# Minibinder variants against a Bacillota carbohydrate kinase

The target was a carbohydrate kinase from Bacillota.

Target sequence: MKLIAIGDNVTDCYMDEGVYFPGGNAVNVAVNCKRNGAERVNYIGVFGDDERADYIRECLTKEGVTFDRSRKVYAHTAQPRVYLKDGDRVFAAGPRDSCQHLFAMKIVPEDMEIIKEYDICHSSCYSNLEYELPTLKDICEVSFDFSDKRDEAYLERTCPYLTYAFFSGSDLEEDACIALMRKVHELGTKIVGVTRGHKGAVFYDGERVWHQGIKKVDAIDTMGAGDSFIAGFLTAYGDGKGMEEALDYAADRSAATCMIRGGFGYPHKME

Starting binder sequence: MKISYEEFIEKIKDKEFKEELLSLNVDGNAEVYINPRDEDLEGKWYFAGSKKNEDGKIKSLLVIKV

A model of the two together, with the target as the first chain:
Amino acid sequence: MKLIAIGDNVTDCYMDEGVYFPGGNAVNVAVNCKRNGAERVNYIGVFGDDERADYIRECLTKEGVTFDRSRKVYAHTAQPRVYLKDGDRVFAAGPRDSCQHLFAMKIVPEDMEIIKEYDICHSSCYSNLEYELPTLKDICEVSFDFSDKRDEAYLERTCPYLTYAFFSGSDLEEDACIALMRKVHELGTKIVGVTRGHKGAVFYDGERVWHQGIKKVDAIDTMGAGDSFIAGFLTAYGDGKGMEEALDYAADRSAATCMIRGGFGYPHKME
Amino acid sequence: MKISYEEFIEKIKDKEFKEELLSLNVDGNAEVYINPRDEDLEGKWYFAGSKKNEDGKIKSLLVIKV
């Protein structure tokens, strides 16, 4: 399958360790799809003009992810802060004037010419692309990560344009997950999934509810585990695998990400 | 590069794009962000992104050249 990710890029700053890692939902999904054996992977986002942006591009190049249509602006890279608290990673905001904060991206004709060469376009609630979803629906299958955003108005304005919708729902009981997935499917989304942390994942394809258990590992770093699950599912299902096989593969890939530092590695010393 | 909206509008030669920008609710003090390779201000341009102020006026524009 061929995937294009459109959205955020960041450097996740591990404050207790004095290093940062390339990240962002769009970048994490793109890199993981490439590692999963996707035929082609592209990325469209907004890069800053700093050394951190140079490093993100270096990592994408090493992974074989292209970014021909990505913009570059005279602003700095987003720098969310990550701390350890009782063994868990806790996020804090970085400066609010990064390139990710300055713009809501608009898809232009040259972007559309490239996007139509791909099977799946992936974005998220972190990327400010909601107004572009109608345009994207006309040229590819659209995948969207909602994280924990579940309010009805937001679903109504986004779900009609989606093929795949993903939610983080470890706080939800199974009946609530199923109710959410049926609602999202009724709004027009074809495949809906809810990841539930240690409770695994539950998916709905309009006919059947599917359950996927976790693959237990001694996790080193859970950064990007949800993004790796999404990438695993999109890669296998987009290659024509069935729901059961695609979910099993997604769980394997999520577990593998838990055994590396950062979303996909590449520590860099902070200055 | 970052350039003022007024300077960009004055210098740009793409008439269709200029008319598009003038039809938008752009703050007079807005800043225009250009890819560093596009600093010569010639050619055909596209509006590729923006950010608005609380009053609904565009305060930052991202533009790209074809």
């Amino acid at each position: 399958m061929k995937l294009i990710a459109i959205g955020d890029n960041v450097t996740d700053c591990y404050m207790d360790e004095g290093v940062y890692f390339p990240g962002g939902n769009a970048v994490n999904v793109a890199v993981n799809c490439k590692r999963n054996g996707a035929e082609r992977v592209n990325y469209i986002g907004v890069f800053g003009d700093d050394e951190r942006a140079d490093y993100i591009r270096e990592c994408l190049t090493k992974e074989g992810v292209t970014f021909d249509r990505s913009r570059k602006v005279y602003a700095h890279t987003a720098q969310p802060r990550v701390y350890l608290k009782d063994g868990d990673r806790v996020f804090a905001a970085g400066p609010r004037d990064s390139c990710q904060h300055l713009f809501a991206m608009k898809i232009v004709p040259e972007d559309m010419e490239i996007i139509k060469e791909y099977d799946i376009c992936h974005s998220s609630c972190y990327s400010n692309l909601e107004y572009e979803l109608p345009t994207l629906k006309d040229i590819c299958e659209v995948s969207f990560d909602f994280s924990d955003k579940r309010d009805e108005a937001y679903l109504e304005r986004t779900c009609p344009y989606l093929t795949y919708a993903f939610f983080s729902g470890s706080d939800l009981e199974e009946d609530a997950c199923i109710a959410l997935m049926r609602k999202v499917h009724e709004l027009g989304t074809k495949i809906v999934g809810v990841t539930r942390g240690h409770k695994g994942a539950v998916f709905y394809d309009g006919e059947r509810v599917w359950h996927q258990g976790i693959k237990k590992v001694d996790a080193i770093d859970t950064m990007g585990a949800g993004d790796s699950f999404i990438a695993g599912f999109l890669t296998a299902y987009g290659d024509g695998k069935g729901m059961e096989e695609a979910l099993d593969y997604a769980a394997d890939r999520s577990a593998a990400t838990c055994m590396i530092r950062g979303g996909f590695g590449y520590p860099h010393k902070m200055e | 590069m970052k350039i003022s909206y007024e300077e960009f509008i004055e210098k740009i030669k793409d008439k269709e794009f200029k008319e598009e920008l003038l039809s938008l609710n752009v703050d007079g003090n807005a800043e225009v962000y250009i890819n560093p390779r596009d600093e010569d201000l010639e050619g055909k341009w596209y509006f590729a992104g923006s950010k608005k102020n609380e009053d609904g006026k565009i305060k930052s524009l991202l533009v790209i050249k074809v």

All structures and binding changes were computed, not measured, and reflect a model's assessment of each variant's interface.

## Binder strands 3 and 4 and loop position 35

A48G, in binder strand 3, was predicted to make the binder less potent than the starting design, the first parent sequence. Glycine removed a methyl group and generally suits strands poorly. Neither design could be placed reliably on the target, however, so contacts could not explain the loss.

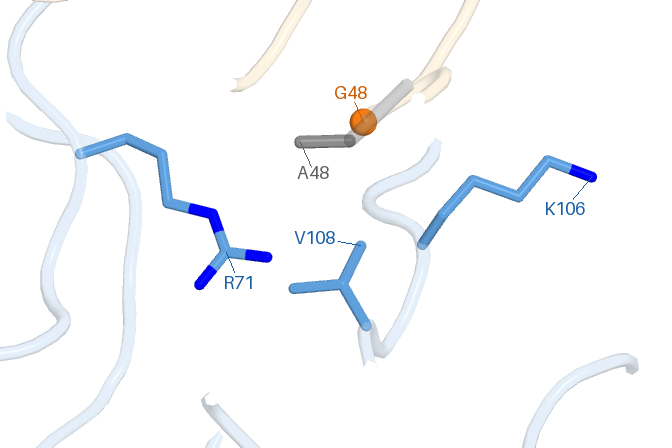
A48G with target R71, K106 and V108, showing the old side chain in gray, the new one in orange and target residues in blue. Each close-up shows one of several predicted models, with close polar atoms joined by dashes; some don't hold up in repeat predictions, and the text doesn't count them.

L62V, in strand 4, weakened predicted binding. The mutation put a shorter, β-branched side chain in place of leucine, but the binding mode was uncertain with either residue.

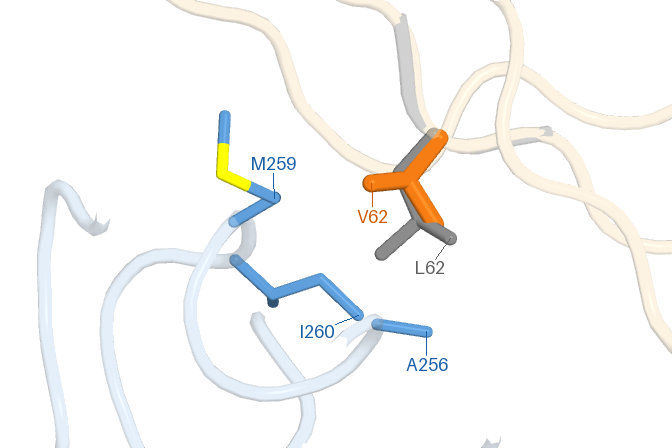
L62V with target A256, M259 and I260, with the old binder overlaid on the new pose.

With the loop mutation N35R in place, the binder was predicted to underperform the parent sequence. A small neutral amide became a long, positively charged side chain. Again, neither design had a dependable position on the target from which to read a cause.

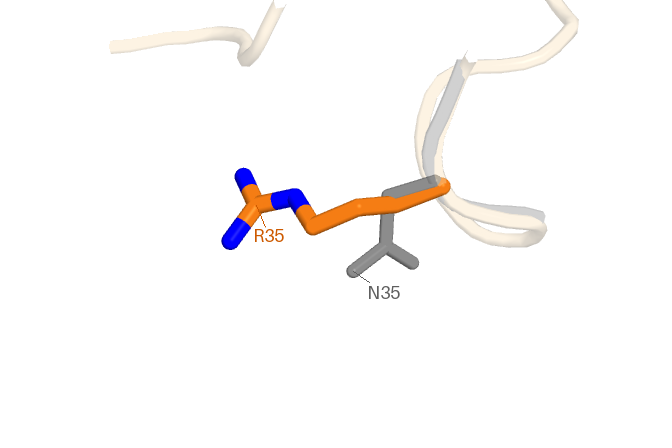
N35R, with no target residue near enough to be drawn.

The predicted outcome for Y46R, in strand 3, was a large gain. The tyrosine version had no well-defined binding mode, whereas binder R46 lay against target V108 and P109 and formed a salt bridge with target E110. Arginine probably suited this spot because its hydrocarbon stem could cover the nonpolar residues while its charged tip reached the glutamate. Y46R was carried forward into the parent sequence.

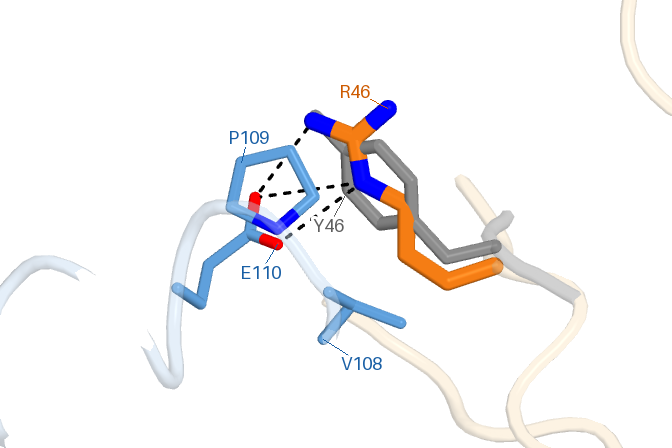
Y46R with target V108, P109 and E110.

Adding G49W to strand 3 was expected to make binding far weaker. Binder G49 had only grazed target F103, A104, M105 and K106, and with tryptophan there the binder could no longer be placed with confidence. The strand probably ran too close to this target loop to leave room for an indole ring. Glycine stayed.

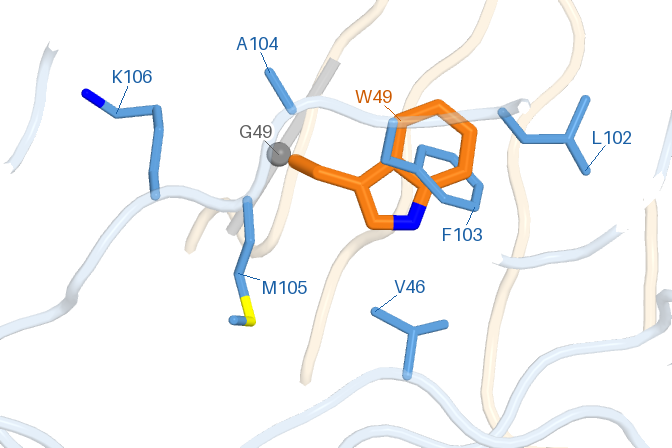
G49W overlaid on the earlier design's pose, with target V46, L102, F103, A104, M105 and K106.

## The interface edge and the patch around target F103

The loop mutation R37D was predicted to render the binder more potent than the parent sequence. Neither residue made a consistent contact with the target in this comparison, so direct contacts did not explain the gain. One possibility is that a negative charge better suited a site containing target R69, R71 and K72. R37D joined Y46R in the parent sequence.

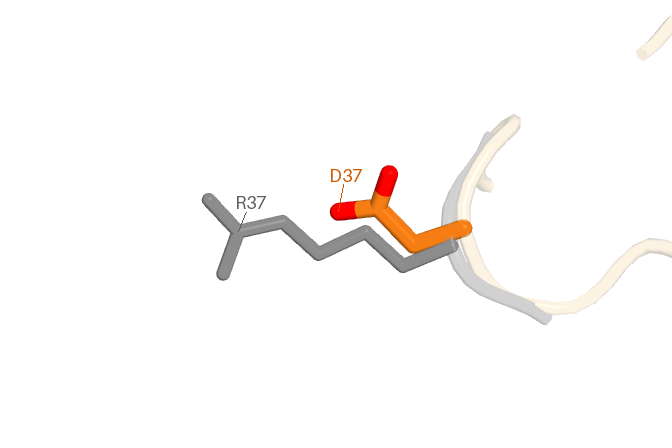
R37D, with no target residue within drawing distance.

L62Q weakened modelled binding. Binder L62 had rested against target R71 and F103. Glutamine kept both neighbours and also reached target V73, while binder D37 gained a salt bridge with target K72. The added contacts did not bring a better result, perhaps because partly burying a polar amide in a site suited to leucine cost more than they returned. Leucine was retained.

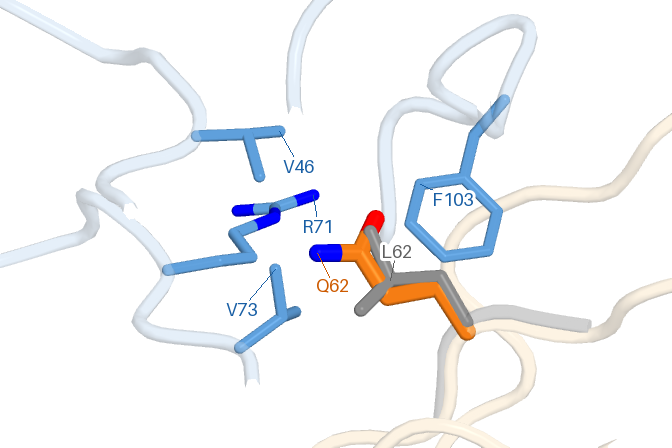
L62Q with target V46, R71, V73 and F103.

With K2R in strand 1, the binder roughly matched the parent sequence in predicted binding. Lysine and arginine each only brushed target Y74, and binder R46 picked up some packing against target E110. Exchanging two long, positive side chains at such a light contact apparently mattered little, and the mutation was not kept.

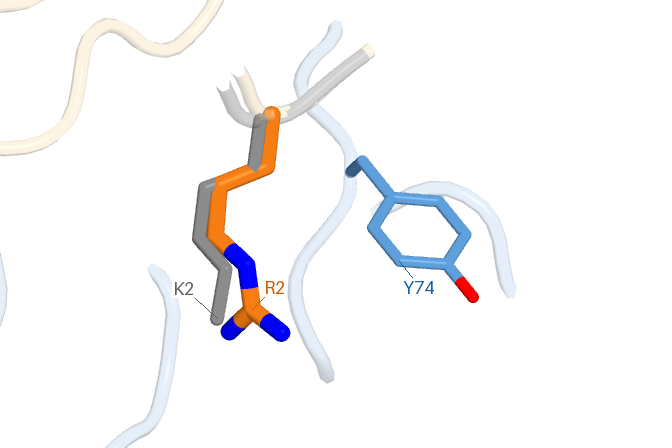
K2R with target Y74.

Compared with the parent sequence, the computed outcome for S60K in strand 4 was about even. Binder S60 had sat against target F103, whereas lysine leaned on target L102. Elsewhere, binder R46 gained packing with target E110, and binder L62 lost its contact with target R71. These shifts may have offset one another, and serine stayed.

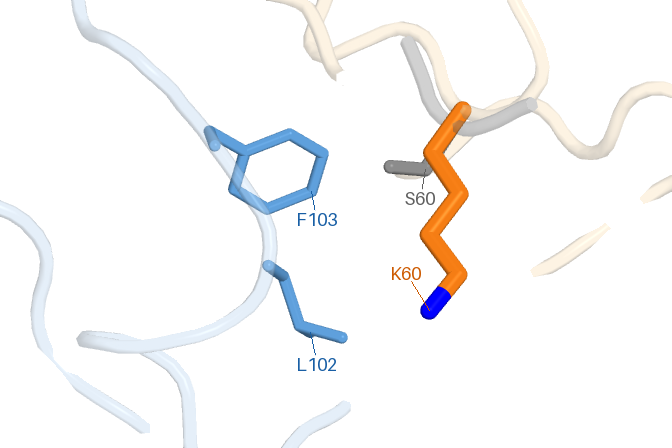
S60K with target L102 and F103.

## Target K106–E110 and the K72 loop

Introducing R46K was expected to make binding weaker. Arginine had covered target V108 and P109 and paired with E110, but lysine only skimmed V108 and E110. Positive charge alone therefore seemed insufficient. Arginine's longer reach and broad guanidinium group probably let it pack and form the salt bridge at once, and it was retained.

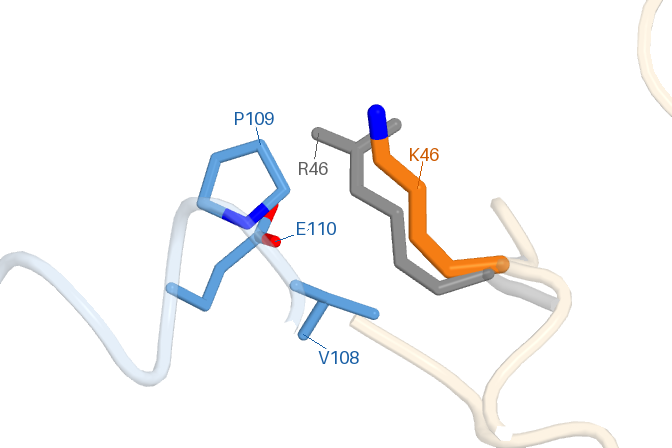
R46K with target V108, P109 and E110.

The loop mutation P36L was predicted to make the binder more potent than the parent sequence. Proline had contacted only target K72. Leucine nestled against target D49, K72 and V73 and made a backbone-to-backbone hydrogen bond with K72. Unlike proline, leucine has a backbone NH and no ring to restrict its geometry, which may have let the loop settle more closely.

Neighbouring contacts changed too. Binder N35 exchanged its backbone-to-backbone bond with target K72 for a different hydrogen bond to that residue's backbone, and binder D37 formed a salt bridge with the same lysine. Binder K2 came to rest on target Y74, while binder V66 lost its packing with target E110. P36L was carried forward alongside R37D and Y46R.

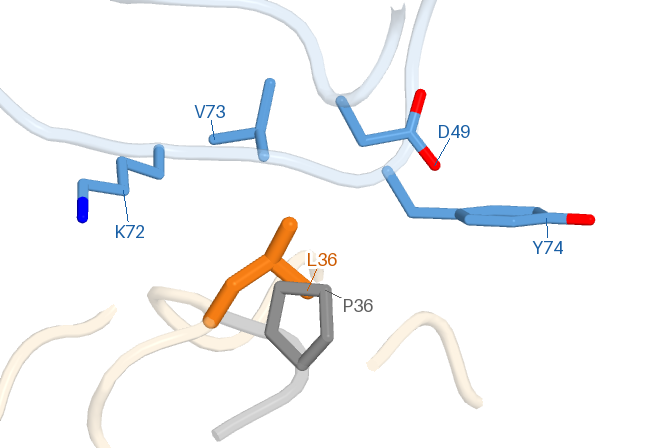
P36L with target D49, K72, V73 and Y74.

A48V greatly weakened predicted binding. Valine preserved alanine's backbone hydrogen bond with target K106 and added contacts with target R71 and V108. Binder L36 gained a contact with target Y74, but binder K2 lost its own there, and binder I64 came away from target R71. The extra bulk may have pushed the surrounding interface out of place. Since glycine had also fared worse, though in a design with no reliable binding mode, alanine seemed the best fit of the sizes tried and was kept.

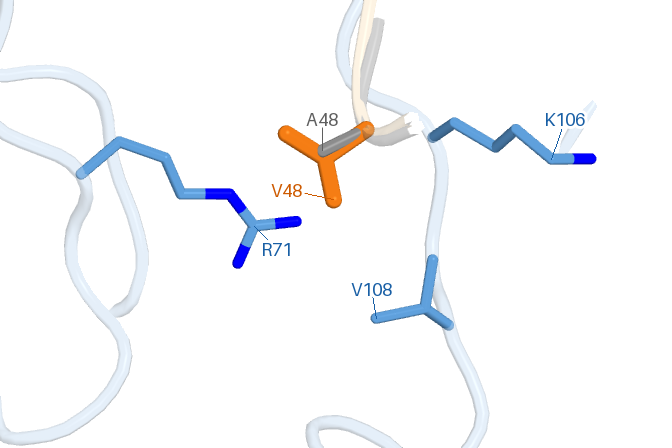
A48V with target R71, K106 and V108.

With R46I in place, the binder fell far short of the parent sequence in modelled binding. Isoleucine still lay against target V108 and P109, but the salt bridge to E110 was gone, and binder I64 lost its contact with target R71. Together with the lysine variant, this suggested that the position needed both nonpolar packing and a well-placed charge. Arginine stayed.

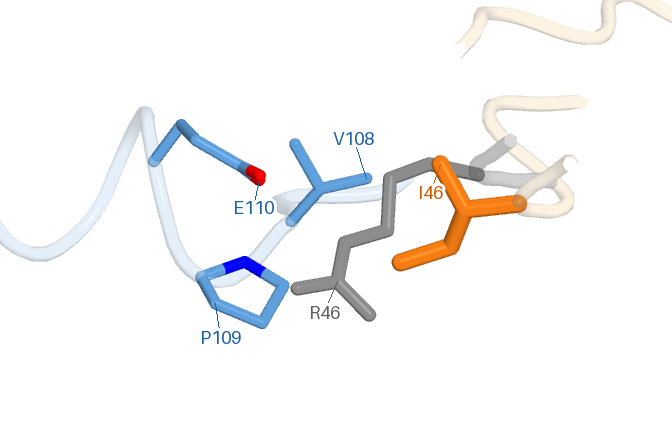
R46I with target V108, P109 and E110.

## Target L102–F103 and R71–K72

The predicted outcome for S60Y against the parent sequence was a wash. In this parent, binder S60 hydrogen-bonded to the backbone of target L102. Tyrosine instead packed against target L102 and F103, and the nonpolar contact may have roughly repaid the lost bond. The mutation was not carried forward.

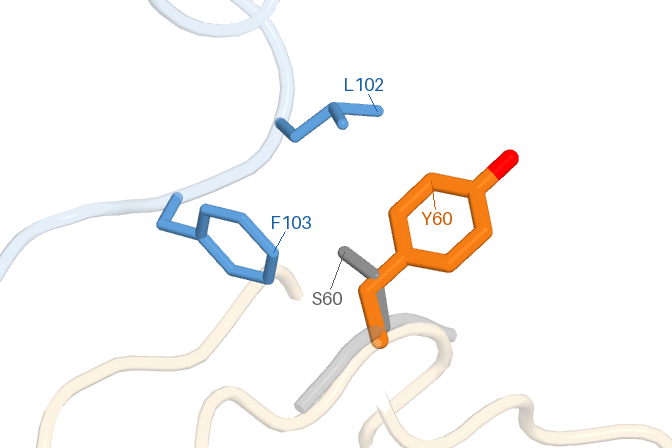
S60Y with target L102 and F103.

Adding N35G was expected to loosen binding. Asparagine had hydrogen-bonded to the backbone of target K72, which glycine hardly reached. Binder L36 also lost its backbone bond with K72 and its packing against target K72 and V73. New contacts from binder Y33 to target V73 and from binder V66 to target E110 did not make up the difference. Asparagine probably helped hold the loop in shape, and it was retained.

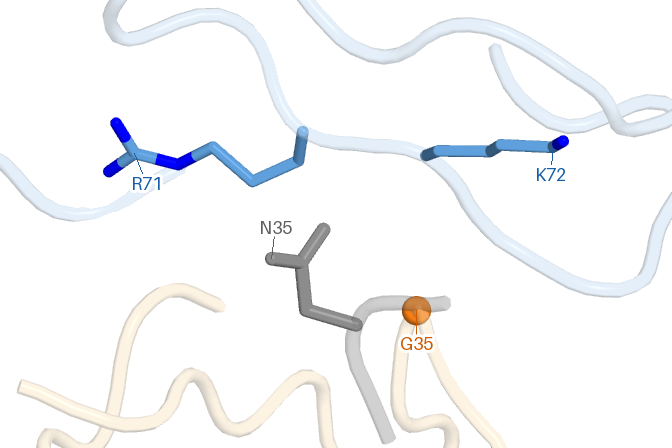
N35G with target R71 and K72.

N35M was predicted to leave the binder less potent than the parent sequence. Methionine lay against target R71 but gave up the hydrogen bond to the backbone of target K72. With arginine and glycine also unfavorable, the position appeared to prefer a compact polar side chain, and N35 stayed.

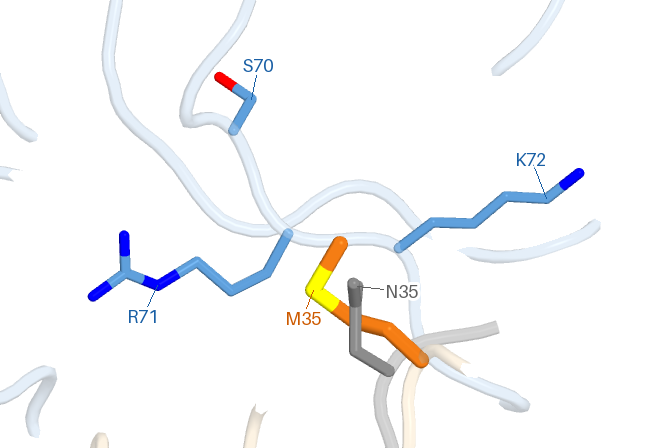
N35M with target S70, R71 and K72.

L61Y, in strand 4, sharply weakened computed binding. Binder L61 had made only glancing contact with target F103, yet the tyrosine variant had no reliable placement on the target. So slight a contact did not explain the loss. Because side chains alternate sides along a strand, L61 may have faced the binder's own core, where a larger, more polar residue could have disturbed the fold. Leucine was kept.

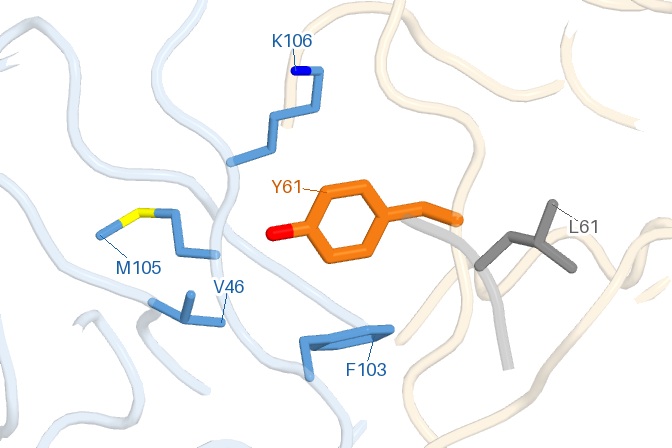
L61Y overlaid on the earlier design's pose, with target V46, F103, M105 and K106.

With S60G in place, the binder was predicted to trail the parent sequence, and the mutation was dropped. Serine's hydrogen bond to the backbone of target L102 disappeared, leaving only a faint contact with target F103. Lysine and tyrosine had both offered packing, whereas glycine had no side chain to contribute and may also have made the strand more flexible.

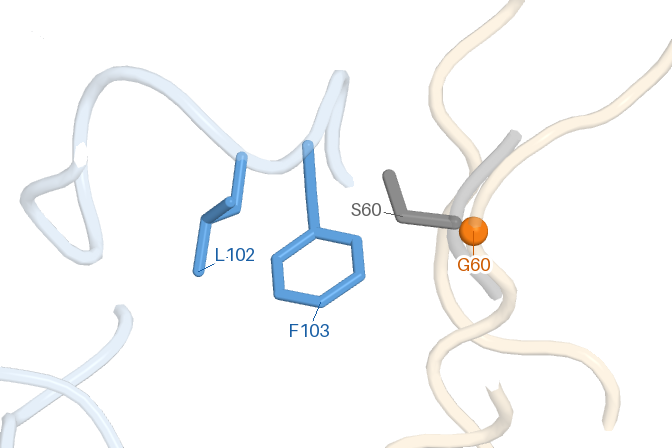
S60G with target L102 and F103.

## The whole interface

The best design overall carried P36L, R37D and Y46R. It was predicted to bind far better than the starting design, and its interface was modelled with confidence.

Final binder sequence: MKISYEEFIEKIKDKEFKEELLSLNVDGNAEVYINLDDEDLEGKWRFAGSKKNEDGKIKSLLVIKV

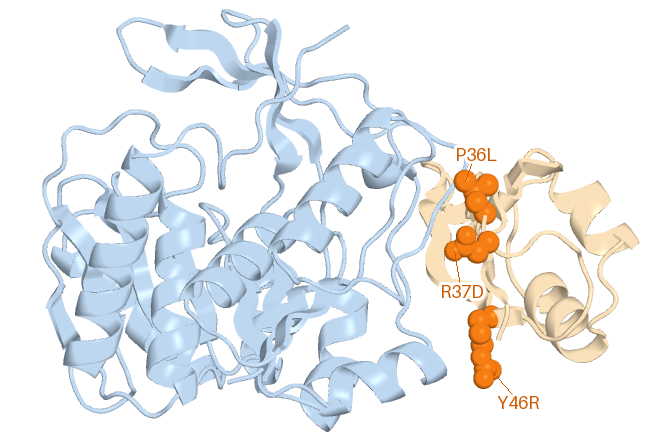
The final complex, with the target in pale blue, the binder in pale orange and the side chains that differ from the start as orange spheres.

The predictions favored a binder strand running close along target A104–K106. Binder A48 and S50 made backbone-to-backbone hydrogen bonds with target K106 and A104, respectively, and binder F47 rested on K106. Small residues did best here, with alanine at 48 and glycine at 49. At binder position 46, arginine was favored, combining packing on target V108 and P109 with a salt bridge to E110.

Around target K72, the preferred binder loop had a compact hydrogen-bonding residue at 35, leucine rather than proline at 36, and aspartate rather than arginine at 37. Nonpolar packing came from binder Y33 on target Y74, L102 and F103, binder L62 on target R71 and F103, and binder I64 on target R71. Binder K51 and S60 hydrogen-bonded to the backbones of target H101 and L102. Binder Y33, F47, S50, K51 and I64 were never varied, so their roles rested on modelled contacts alone. Binder position 2 tolerated arginine, and position 60 tolerated lysine or tyrosine.

The predictions argued most strongly against added bulk at binder positions 48 and 49, an uncharged residue at 46 and tyrosine at 61. They also disfavored lysine at 46, glycine at 35, 48 or 60, long side chains at 35, and a shorter or polar replacement for leucine at 62.